Reading a Nanobody Interface, One Mutant at a Time

The surface covered by the binder is a mostly stranded patch of the target, greasy and aromatic in its middle, with acidic residues along it and a lysine near one edge. Neighboring loops add a few more contacts. The target is the DUF4313 domain-containing protein from Ruminococcus gnavus, and the binder is a nanobody, a single antibody domain that reaches its target mainly through three loops, CDR1, CDR2 and CDR3. All structures and binding outcomes here are computer predictions, and only experiments could confirm them.

Target sequence: MTNRRILDYNWEYGTEKIMIHVGKYESGGLYIGMLCEIDGNLEFFSDLTKNIPGYELAYNEAYITYDFRKSNLAFIERYKLGVLKPAYARSGFCTYPMVAFDLKRLAELDPEGTKQFAQQVGIELG
Starting nanobody sequence: EVQLVESGGGVVQPGGSLRLSCVASRIGIINYRTAWYRQTPGNQRDWLATILGIGNPDYADSVKGRFTVSRDNAKNTVYLQMNSLRPEDTALYYCRDEGLDYWGQGTLVTVSS

A model of the two together, with the target as the first chain:
Amino acid sequence: MTNRRILDYNWEYGTEKIMIHVGKYESGGLYIGMLCEIDGNLEFFSDLTKNIPGYELAYNEAYITYDFRKSNLAFIERYKLGVLKPAYARSGFCTYPMVAFDLKRLAELDPEGTKQFAQQVGIELG
Amino acid sequence: EVQLVESGGGVVQPGGSLRLSCVASRIGIINYRTAWYRQTPGNQRDWLATILGIGNPDYADSVKGRFTVSRDNAKNTVYLQMNSLRPEDTALYYCRDEGLDYWGQGTLVTVSS
């Protein structure tokens, strides 16, 4: 059994029950994705963040993926995952907003993933 | 730090089988999108297969029906079962965490008599 909390994700196709998954990109940045449960198995649902090279980010900052961006930003706000910053990245034909995430909040939602991330980047969650 | 480690490569005769393993070597959690690639000298890495969770994997046409990818979440391991091997399957085989962009170091498979 995962110790992740189940959350509601609202998008154009309705509402899905998802759990966040916190990790670290090989490049070093914060990854947040979403998993769902199908017939008792955890499955990939969607990415919340996007890894965009060439930008310097603080350990808690990440760009939000373009797909379903409005739904993603609303989800972040609803669950108080972080604060939208006035910074953007451009890649291809898309512009990606930046969010500064609250790692203590993420630890409430994905304790193990957030603990591993914090250890990998050398911070304490308190 | 997270590392992916492939194993199970070796020398096998045409028509033979091998099973490759991909495991996180430390505290790593394999992302729910793991893929296998292979590479011959002087060429780009070719995508072979991707598995999302423990569900239905997807395969490149060149290996469909011969290769099977599977996942054991309890062991944090992804497998590539390779059957009916051919000389053109000779390559360095890599696993990759598609979500987090980690690559393994590769394991060599040689198919020759």

Residues are numbered sequentially along each chain. In the starting design, the binder's CDR1 places Y32 against target L35 and L42, and R33 against target F44, with a salt bridge to target D47. I27 contacts target Q116. In CDR3, L100 sits against target Y25 and Y31 and pairs backbone to backbone with E26, while Y102 packs on Y25 and E26 and hydrogen-bonds to K24 and to the backbone of K24 and Y25. This design is the first running best. Each mutant below is built on the running best of its moment.

What does N31Y+R33K+G53N do to binding?
Result: It is predicted to weaken binding severely, so the starting design stays the running best. R33 had held F44 and D47, G53 only brushed E43, and N31 had no steady contact. The mutant has no reliable placement on the target. Lysine keeps the positive charge of arginine, so the old contacts don't explain the fall.

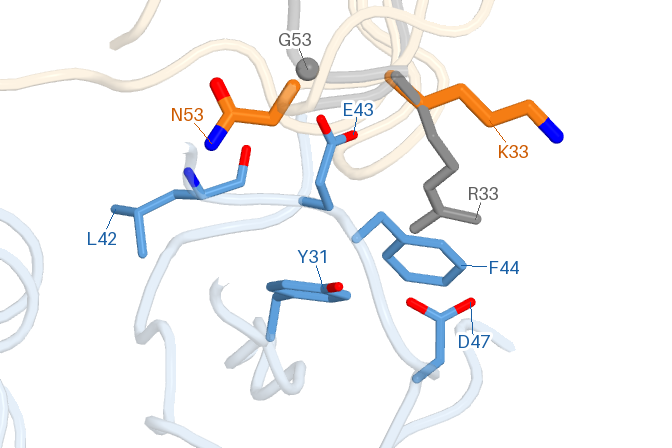
Close-up of R33K and G53N laid onto the earlier pose, old side chains gray, new ones orange, and target residues Y31, L42, E43, F44 and D47 blue. Here and below, any dashes link polar atoms that lie close in one sampled model; only those that persist from model to model count as bonds in the text.

Relative to the running best, would Y32E+R33Y+Y102K be expected to raise or lower binding to the target?
Result: It is predicted to lower it, and by a wide margin; the running best is unchanged. Y32 packed on L35 and L42, R33 paired with D47, and Y102 worked around K24, Y25 and E26. None of this can be traced in the mutant. One likely problem is charge: E32 puts an acid against greasy residues, and K102 brings a second positive charge near K24.

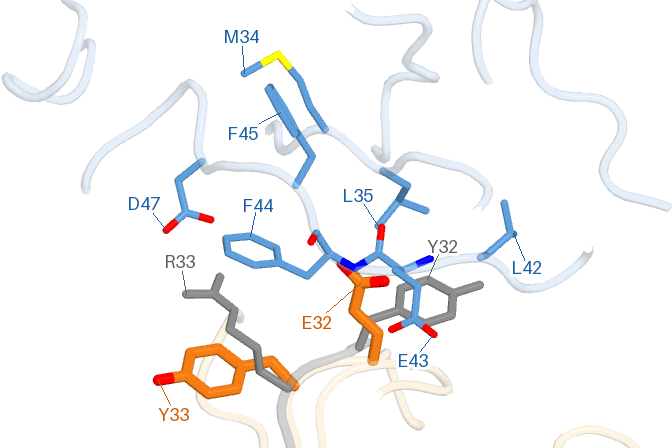
Close-up of Y32E and R33Y laid onto the earlier pose, with target residues M34, L35, L42, E43, F44, F45 and D47.

What's N31Y+I54S likely to do to binding?
Result: Likely diminish it, with a large predicted drop, and the running best stays. N31 made no steady contact, and I54 in CDR2 only grazed N41 and E43. The mutant's position on the target can't be resolved. Such slight contacts don't account for so large a loss.

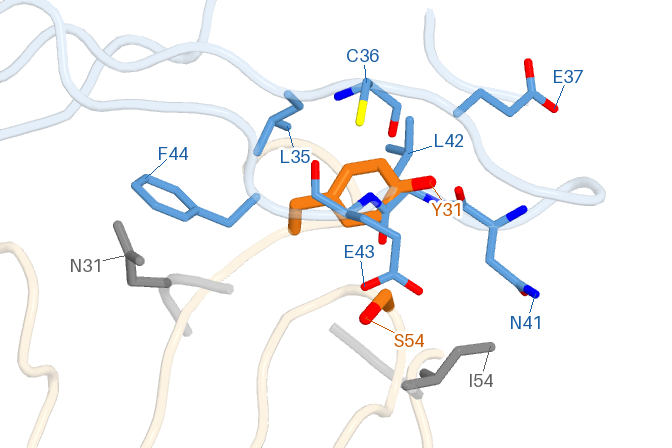
Close-up of N31Y and I54S laid onto the earlier pose, with target residues L35, C36, E37, N41, L42, E43 and F44.

Should R33G+G53D+D101E be avoided?
Result: Yes, predicted binding drops sharply, and the mutant is set aside. R33 had packed on F44 and bridged to D47; glycine has no side chain to do either. G53 had only brushed E43, and D101 had touched E26 and N51 just as lightly. With three mutations together, the blame can't be divided.

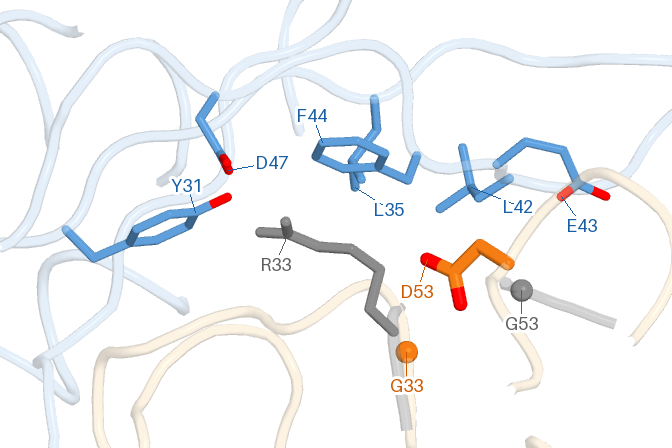
Close-up of R33G and G53D laid onto the earlier pose, with target residues Y31, L35, L42, E43, F44 and D47.

After I29V+G55A+L100Y, is the binder predicted to attach to the target better than before?
Result: No, it is predicted to attach far less well, and the running best remains. I29 and G55 had no steady contact with the target. L100 did, packing on Y25 and Y31 beside its backbone pairing with E26. A bulky tyrosine may not fit that spot, though the mutant gives no dependable pose in which to check.

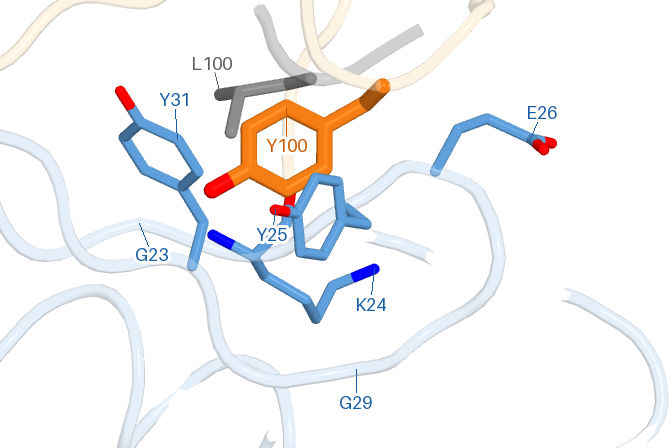
Close-up of L100Y laid onto the earlier pose, with target residues G23, K24, Y25, E26, G29 and Y31.

What does I54T+L100P+Y102E do to binding?
Result: It weakens binding greatly in the prediction, and is not carried forward. L100 and Y102 supplied the CDR3 contacts with K24, Y25, E26 and Y31, while I54 only skimmed N41 and E43. The mutant has no pose to rely on. E102 sets an acid near the target's own E26, which may repel it.

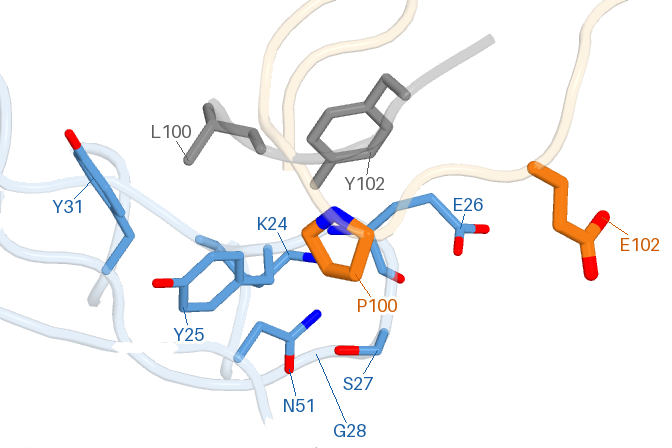
Close-up of L100P and Y102E laid onto the earlier pose, with target residues K24, Y25, E26, S27, G28, Y31 and N51.

Would I27F+L52F+Y102R be expected to raise or lower binding, relative to the running best?
Result: The prediction is that it lowers it, and heavily; the running best holds its place. I27 had packed on Q116 and hydrogen-bonded to it through its backbone, L52 lightly met E43, and Y102 reached K24, Y25 and E26. The mutant settles nowhere convincing. R102 replaces an aromatic ring with a positive charge close to K24, a plausible cost.

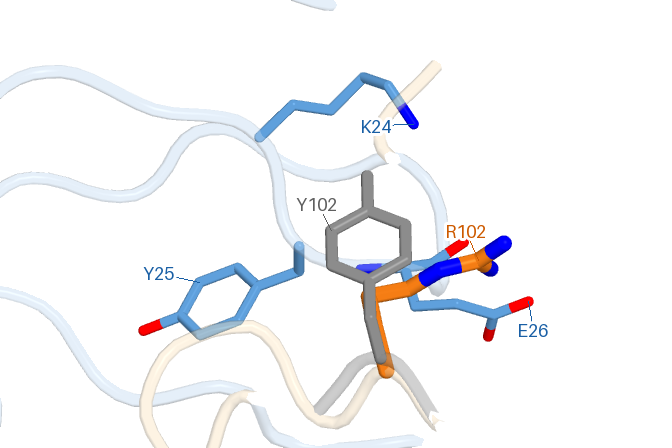
Close-up of Y102R laid onto the earlier pose, with target residues K24, Y25 and E26.

What's G28D+I30V+N31Y+G55S likely to do to binding?
Result: Likely enhance it, by a large predicted margin, and this mutant becomes the running best. The binder shifts on the target. Y31 now packs on H21, L35 and L42, where N31 had no steady contact, and V30 pairs backbone to backbone with F44. Y32 now meets H21 and Y31, while Y102 loses its hydrogen bond to the backbone of K24. D28 and S55 make no steady contact. The greasy, aromatic fit of Y31 probably helps, but the four mutations came together.

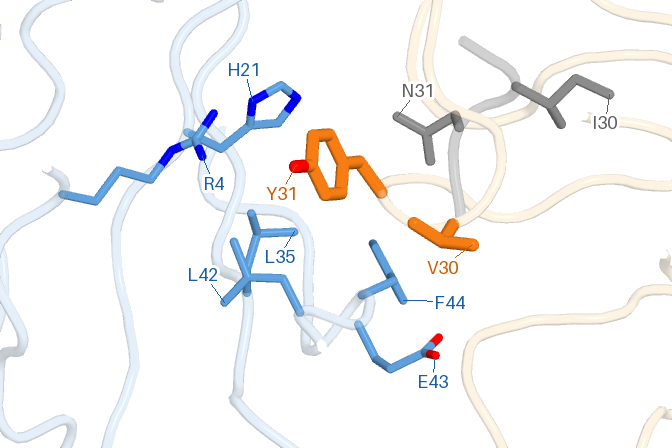
Close-up of N31Y and I30V, the old binder laid onto the new pose, with target residues R4, H21, L35, L42, E43 and F44.

Should V30S+Y32H+D101E be avoided?
Result: No, it is predicted to improve binding, and it is the new running best. S30 keeps the backbone pairing with F44 and adds a side-chain hydrogen bond to the backbone of L42. H32 retains the contacts of Y32 with H21 and Y31. E101 keeps D101's hydrogen bond to N51 and now packs on Y25 and N51. L100 trades packing on Y25 for G23. The added polar bond and the longer acid may both contribute.

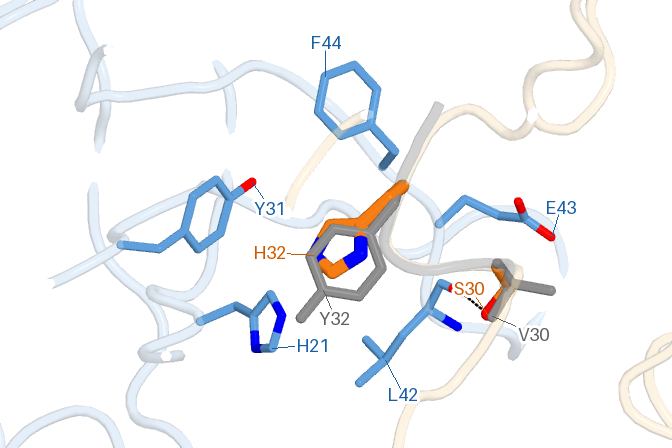
Close-up of Y32H and V30S, with target residues H21, Y31, L42, E43 and F44.

Could you say whether the binder is predicted to attach better after Y31F+G99V+Y102L?
Result: No, it attaches much less well by prediction, and the running best is kept. Y31 had packed on H21, L35 and L42, Y102 on Y25 and E26, and G99 had come close to Y25 and Y31. The mutant has no trustworthy pose. F31 stays aromatic, whereas L102 gives up its ring, a possible reason for the loss.

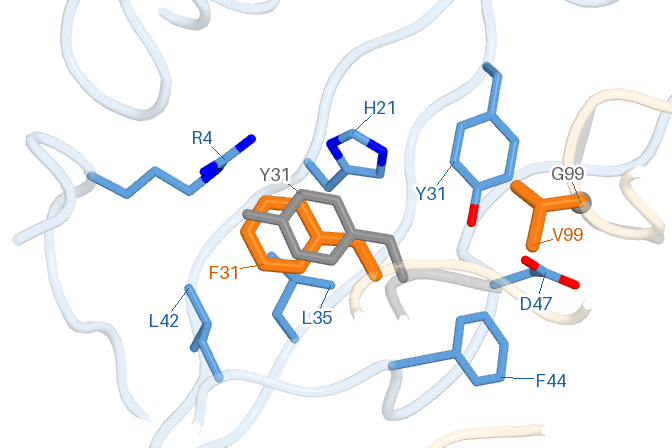
Close-up of Y31F and G99V, with target residues R4, H21, Y31, L35, L42, F44 and D47.

What does S30D+L52M+G53P+I54T do to binding?
Result: It is predicted to weaken it drastically, so nothing is carried forward. S30 had bonded to L42 and F44, I54 had packed on I38, G53 had just met E43, and L52 had no steady contact. Those links can't be followed into the mutant. D30 adds a negative charge in the neighborhood of E43, which may be unfavorable.

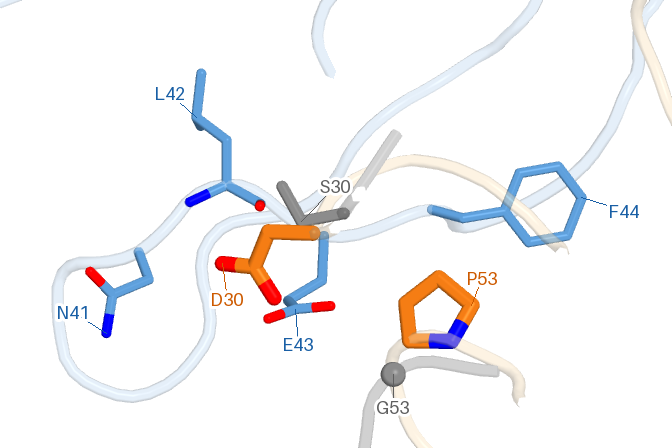
Close-up of S30D and G53P laid onto the earlier pose, with target residues N41, L42, E43 and F44.

Relative to the running best, would L52F+G53M+G99P+E101Y be expected to raise or lower binding?
Result: It is expected to lower it, and by a lot; the running best stands. E101 had packed on Y25 and N51 and hydrogen-bonded to N51. G53 and G99 had only slight contacts, with E43 and with Y25 and Y31, and L52 had no steady one. Y101 loses the acid's charge, but four changes at once leave the cause open.

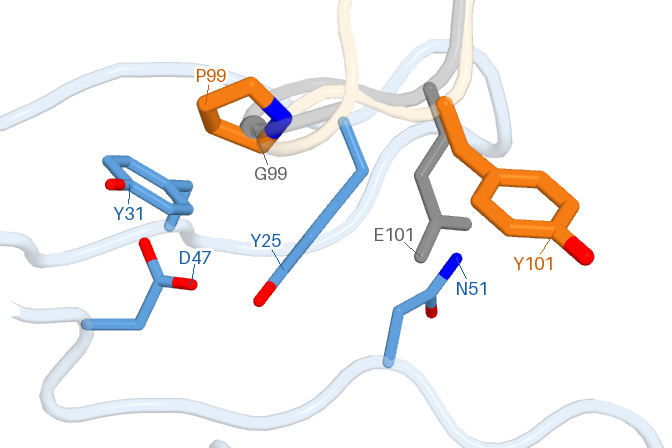
Close-up of E101Y and G99P laid onto the earlier pose, with target residues Y25, Y31, D47 and N51.

What's L52R+G53L+G99F likely to do to binding?
Result: Likely diminish it, with a large predicted loss, and the mutant is dropped. L52 had no steady partner, G53 grazed E43, and G99 grazed Y25 and Y31. All three replacements are larger, so crowding is a reasonable guess, but no clear pose emerges to test it.

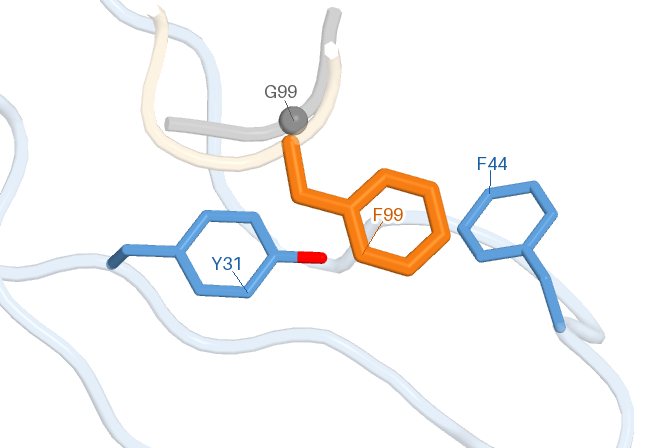
Close-up of G99F, with target residues Y31 and F44.

Is Y31S+H32D+Y102A one to avoid?
Result: Yes, predicted binding falls steeply, and the running best does not change. Y31 had packed on H21, L35 and L42, H32 had hydrogen-bonded to H21 and packed on H21 and Y31, and Y102 had packed on Y25 and E26. The mutant swaps three aromatic side chains for small ones, which likely strips away much of that packing.

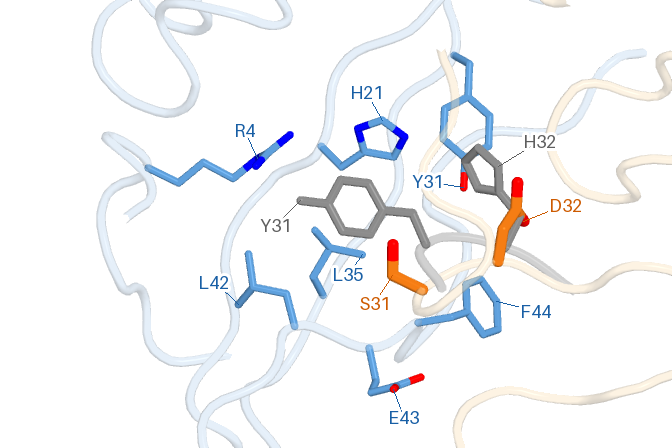
Close-up of Y31S and H32D laid onto the earlier pose, with target residues R4, H21, Y31, L35, L42, E43 and F44.

Is the binder predicted to attach to the target better after E101W+Y102L?
Result: No, it is expected to attach far less well, leaving the running best in place. E101 had packed on Y25 and N51 with a hydrogen bond to N51, and Y102 had packed on Y25 and E26. W101 removes a negative charge and L102 an aromatic ring. Either could matter, and this mutant doesn't separate them.

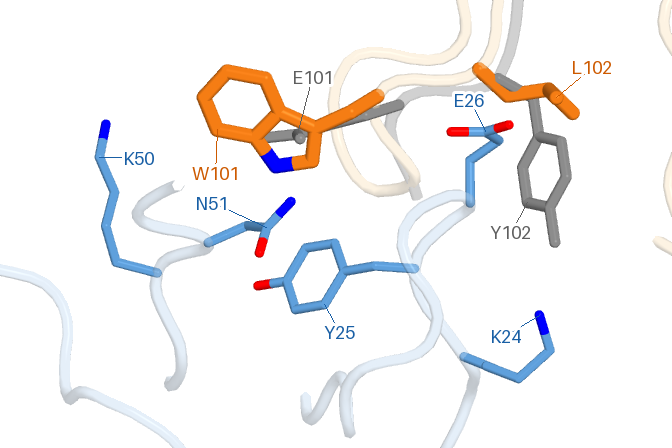
Close-up of E101W and Y102L laid onto the earlier pose, with target residues K24, Y25, E26, K50 and N51.

What does R33K+G99T do to binding?
Result: It strengthens binding in the prediction, and the mutant becomes the running best. R33 had packed on F44; K33 does too, and adds a salt bridge with D47. T99 now packs on Y31, which G99 had only approached. Y102 regains its hydrogen bond to the backbone of K24, while H32 loses its packing on H21 and Y31, and L100 its packing on G23. The new charge pairing probably helps, though the two mutations aren't separated.

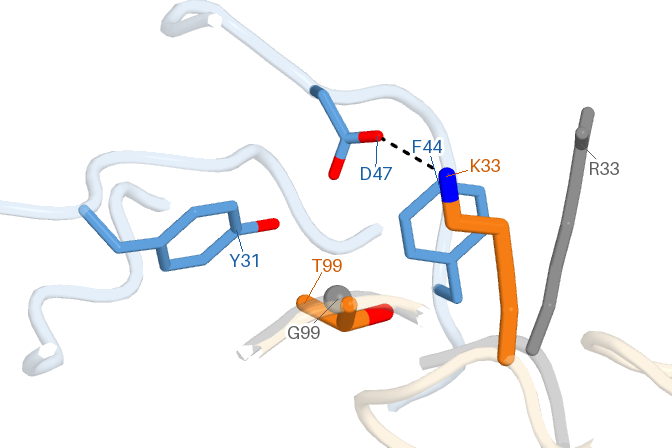
Close-up of G99T and R33K, with target residues Y31, F44 and D47.

Would Y31D+L100I+E101Q+Y102L be expected to raise or lower binding against the running best?
Result: It is predicted to lower it, and severely, so it is not adopted. Y31 had packed on H21, L35 and L42; L100 on Y31, with backbone pairing to E26; E101 had held Y25 and N51; and Y102 had held K24, Y25 and E26. The mutant shows no settled interface. D31 puts a charge where greasy contacts had been, one likely fault among four changes.

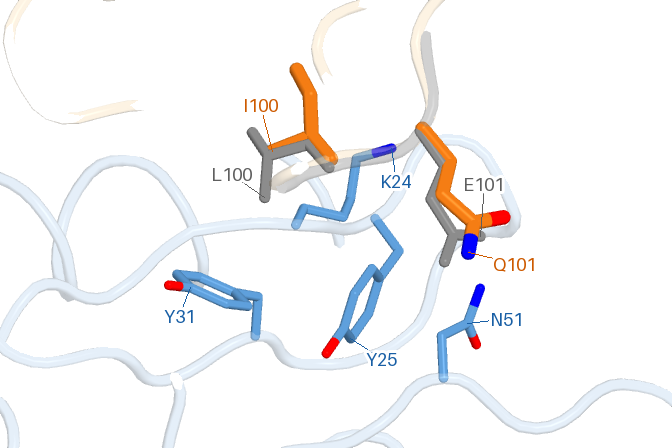
Close-up of E101Q and L100I laid onto the earlier pose, with target residues K24, Y25, Y31 and N51.

What's S30L+L52P+L100V likely to do to binding?
Result: Likely diminish it; the predicted loss is plain but not extreme, and the running best stays. L30 keeps the backbone pairing with F44 and packs on N41 and E43, but loses S30's hydrogen bond to the backbone of L42. P52 gives up L52's packing on F44. V100 keeps its hold on E26 and Y31 and adds K24 and Y25. Y102 loses its bond to the backbone of K24. The lost contacts may outweigh the added packing.

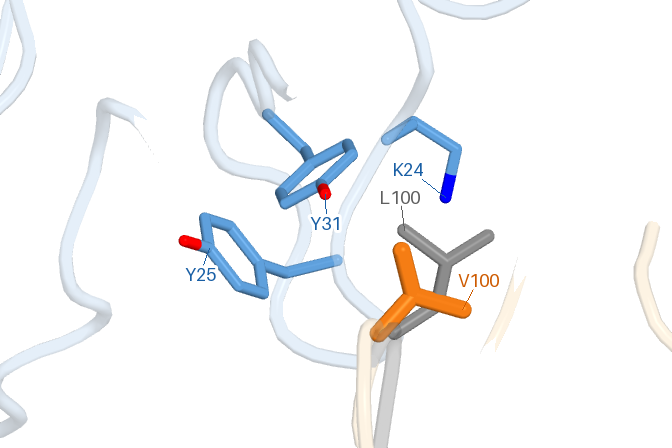
Close-up of L100V, with target residues K24, Y25 and Y31.

Should S30L+L52Q+G53N+Y102R be avoided?
Result: Yes, predicted binding drops very far, and the running best is retained. S30 had bonded to L42 and F44, L52 had packed on F44, G53 had skimmed E43 and F44, and Y102 had held K24, Y25 and E26. No firm pose replaces these. Q52 sets a polar side chain against F44, and R102 a positive charge near K24; both may be costly.

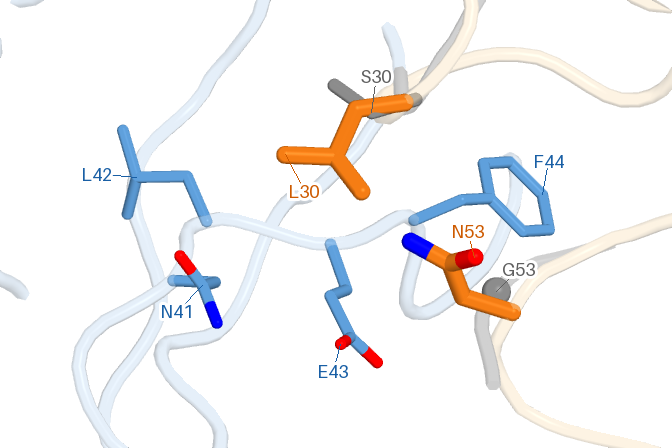
Close-up of S30L and G53N, with target residues N41, L42, E43 and F44.

The overall best is the R33K+G99T mutant, which is predicted to bind far better than the starting design. It carries G28D, I30S, N31Y, Y32H, R33K, G55S, G99T and D101E.

Final nanobody sequence: EVQLVESGGGVVQPGGSLRLSCVASRIDISYHKTAWYRQTPGNQRDWLATILGISNPDYADSVKGRFTVSRDNAKNTVYLQMNSLRPEDTALYYCRDETLEYWGQGTLVTVSS

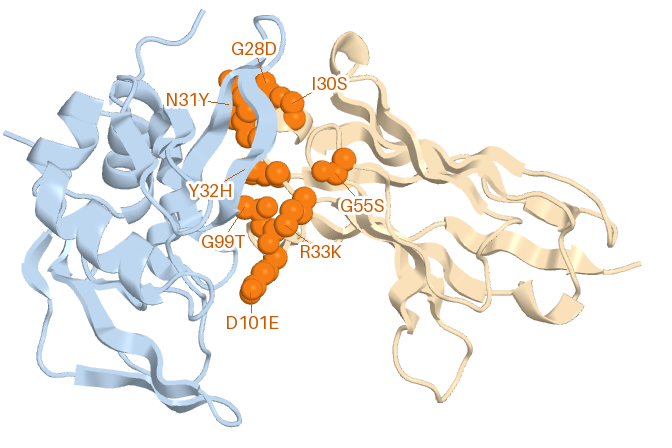
The whole final complex, target pale blue and binder pale orange, with the side chains that differ from the start as orange spheres.

What does this target want from a binder? In CDR1, the predictions favor a small polar S30 that bonds to the backbone of L42, an aromatic Y31 against H21, L35 and L42, a histidine at 32 near H21, and a positive charge at 33 for F44 and D47. Y31 and K33 also appear in mutants predicted to fail, so they seem to depend on their surroundings. Acids at 30, 31 and 32 occur only in losing mutants.

In CDR2, the predictions favor greasy L52 and I54, facing F44 and I38, with glycine kept at 53. Every mutant that changes one of these three loses, though always alongside other mutations.

In CDR3, they favor T99 against Y31, L100 against Y31 and E26, E101 for Y25 and N51, and Y102 for K24, Y25 and E26. Every replacement of Y102 sits in a losing mutant, whether charged, greasy or small, but always beside other mutations, so its importance is likely rather than proven. At 99, valine, proline and phenylalanine appear only in losing mutants. Outside the loops, E1 and R71 form modelled salt bridges with K24 and E43, which makes them worth keeping.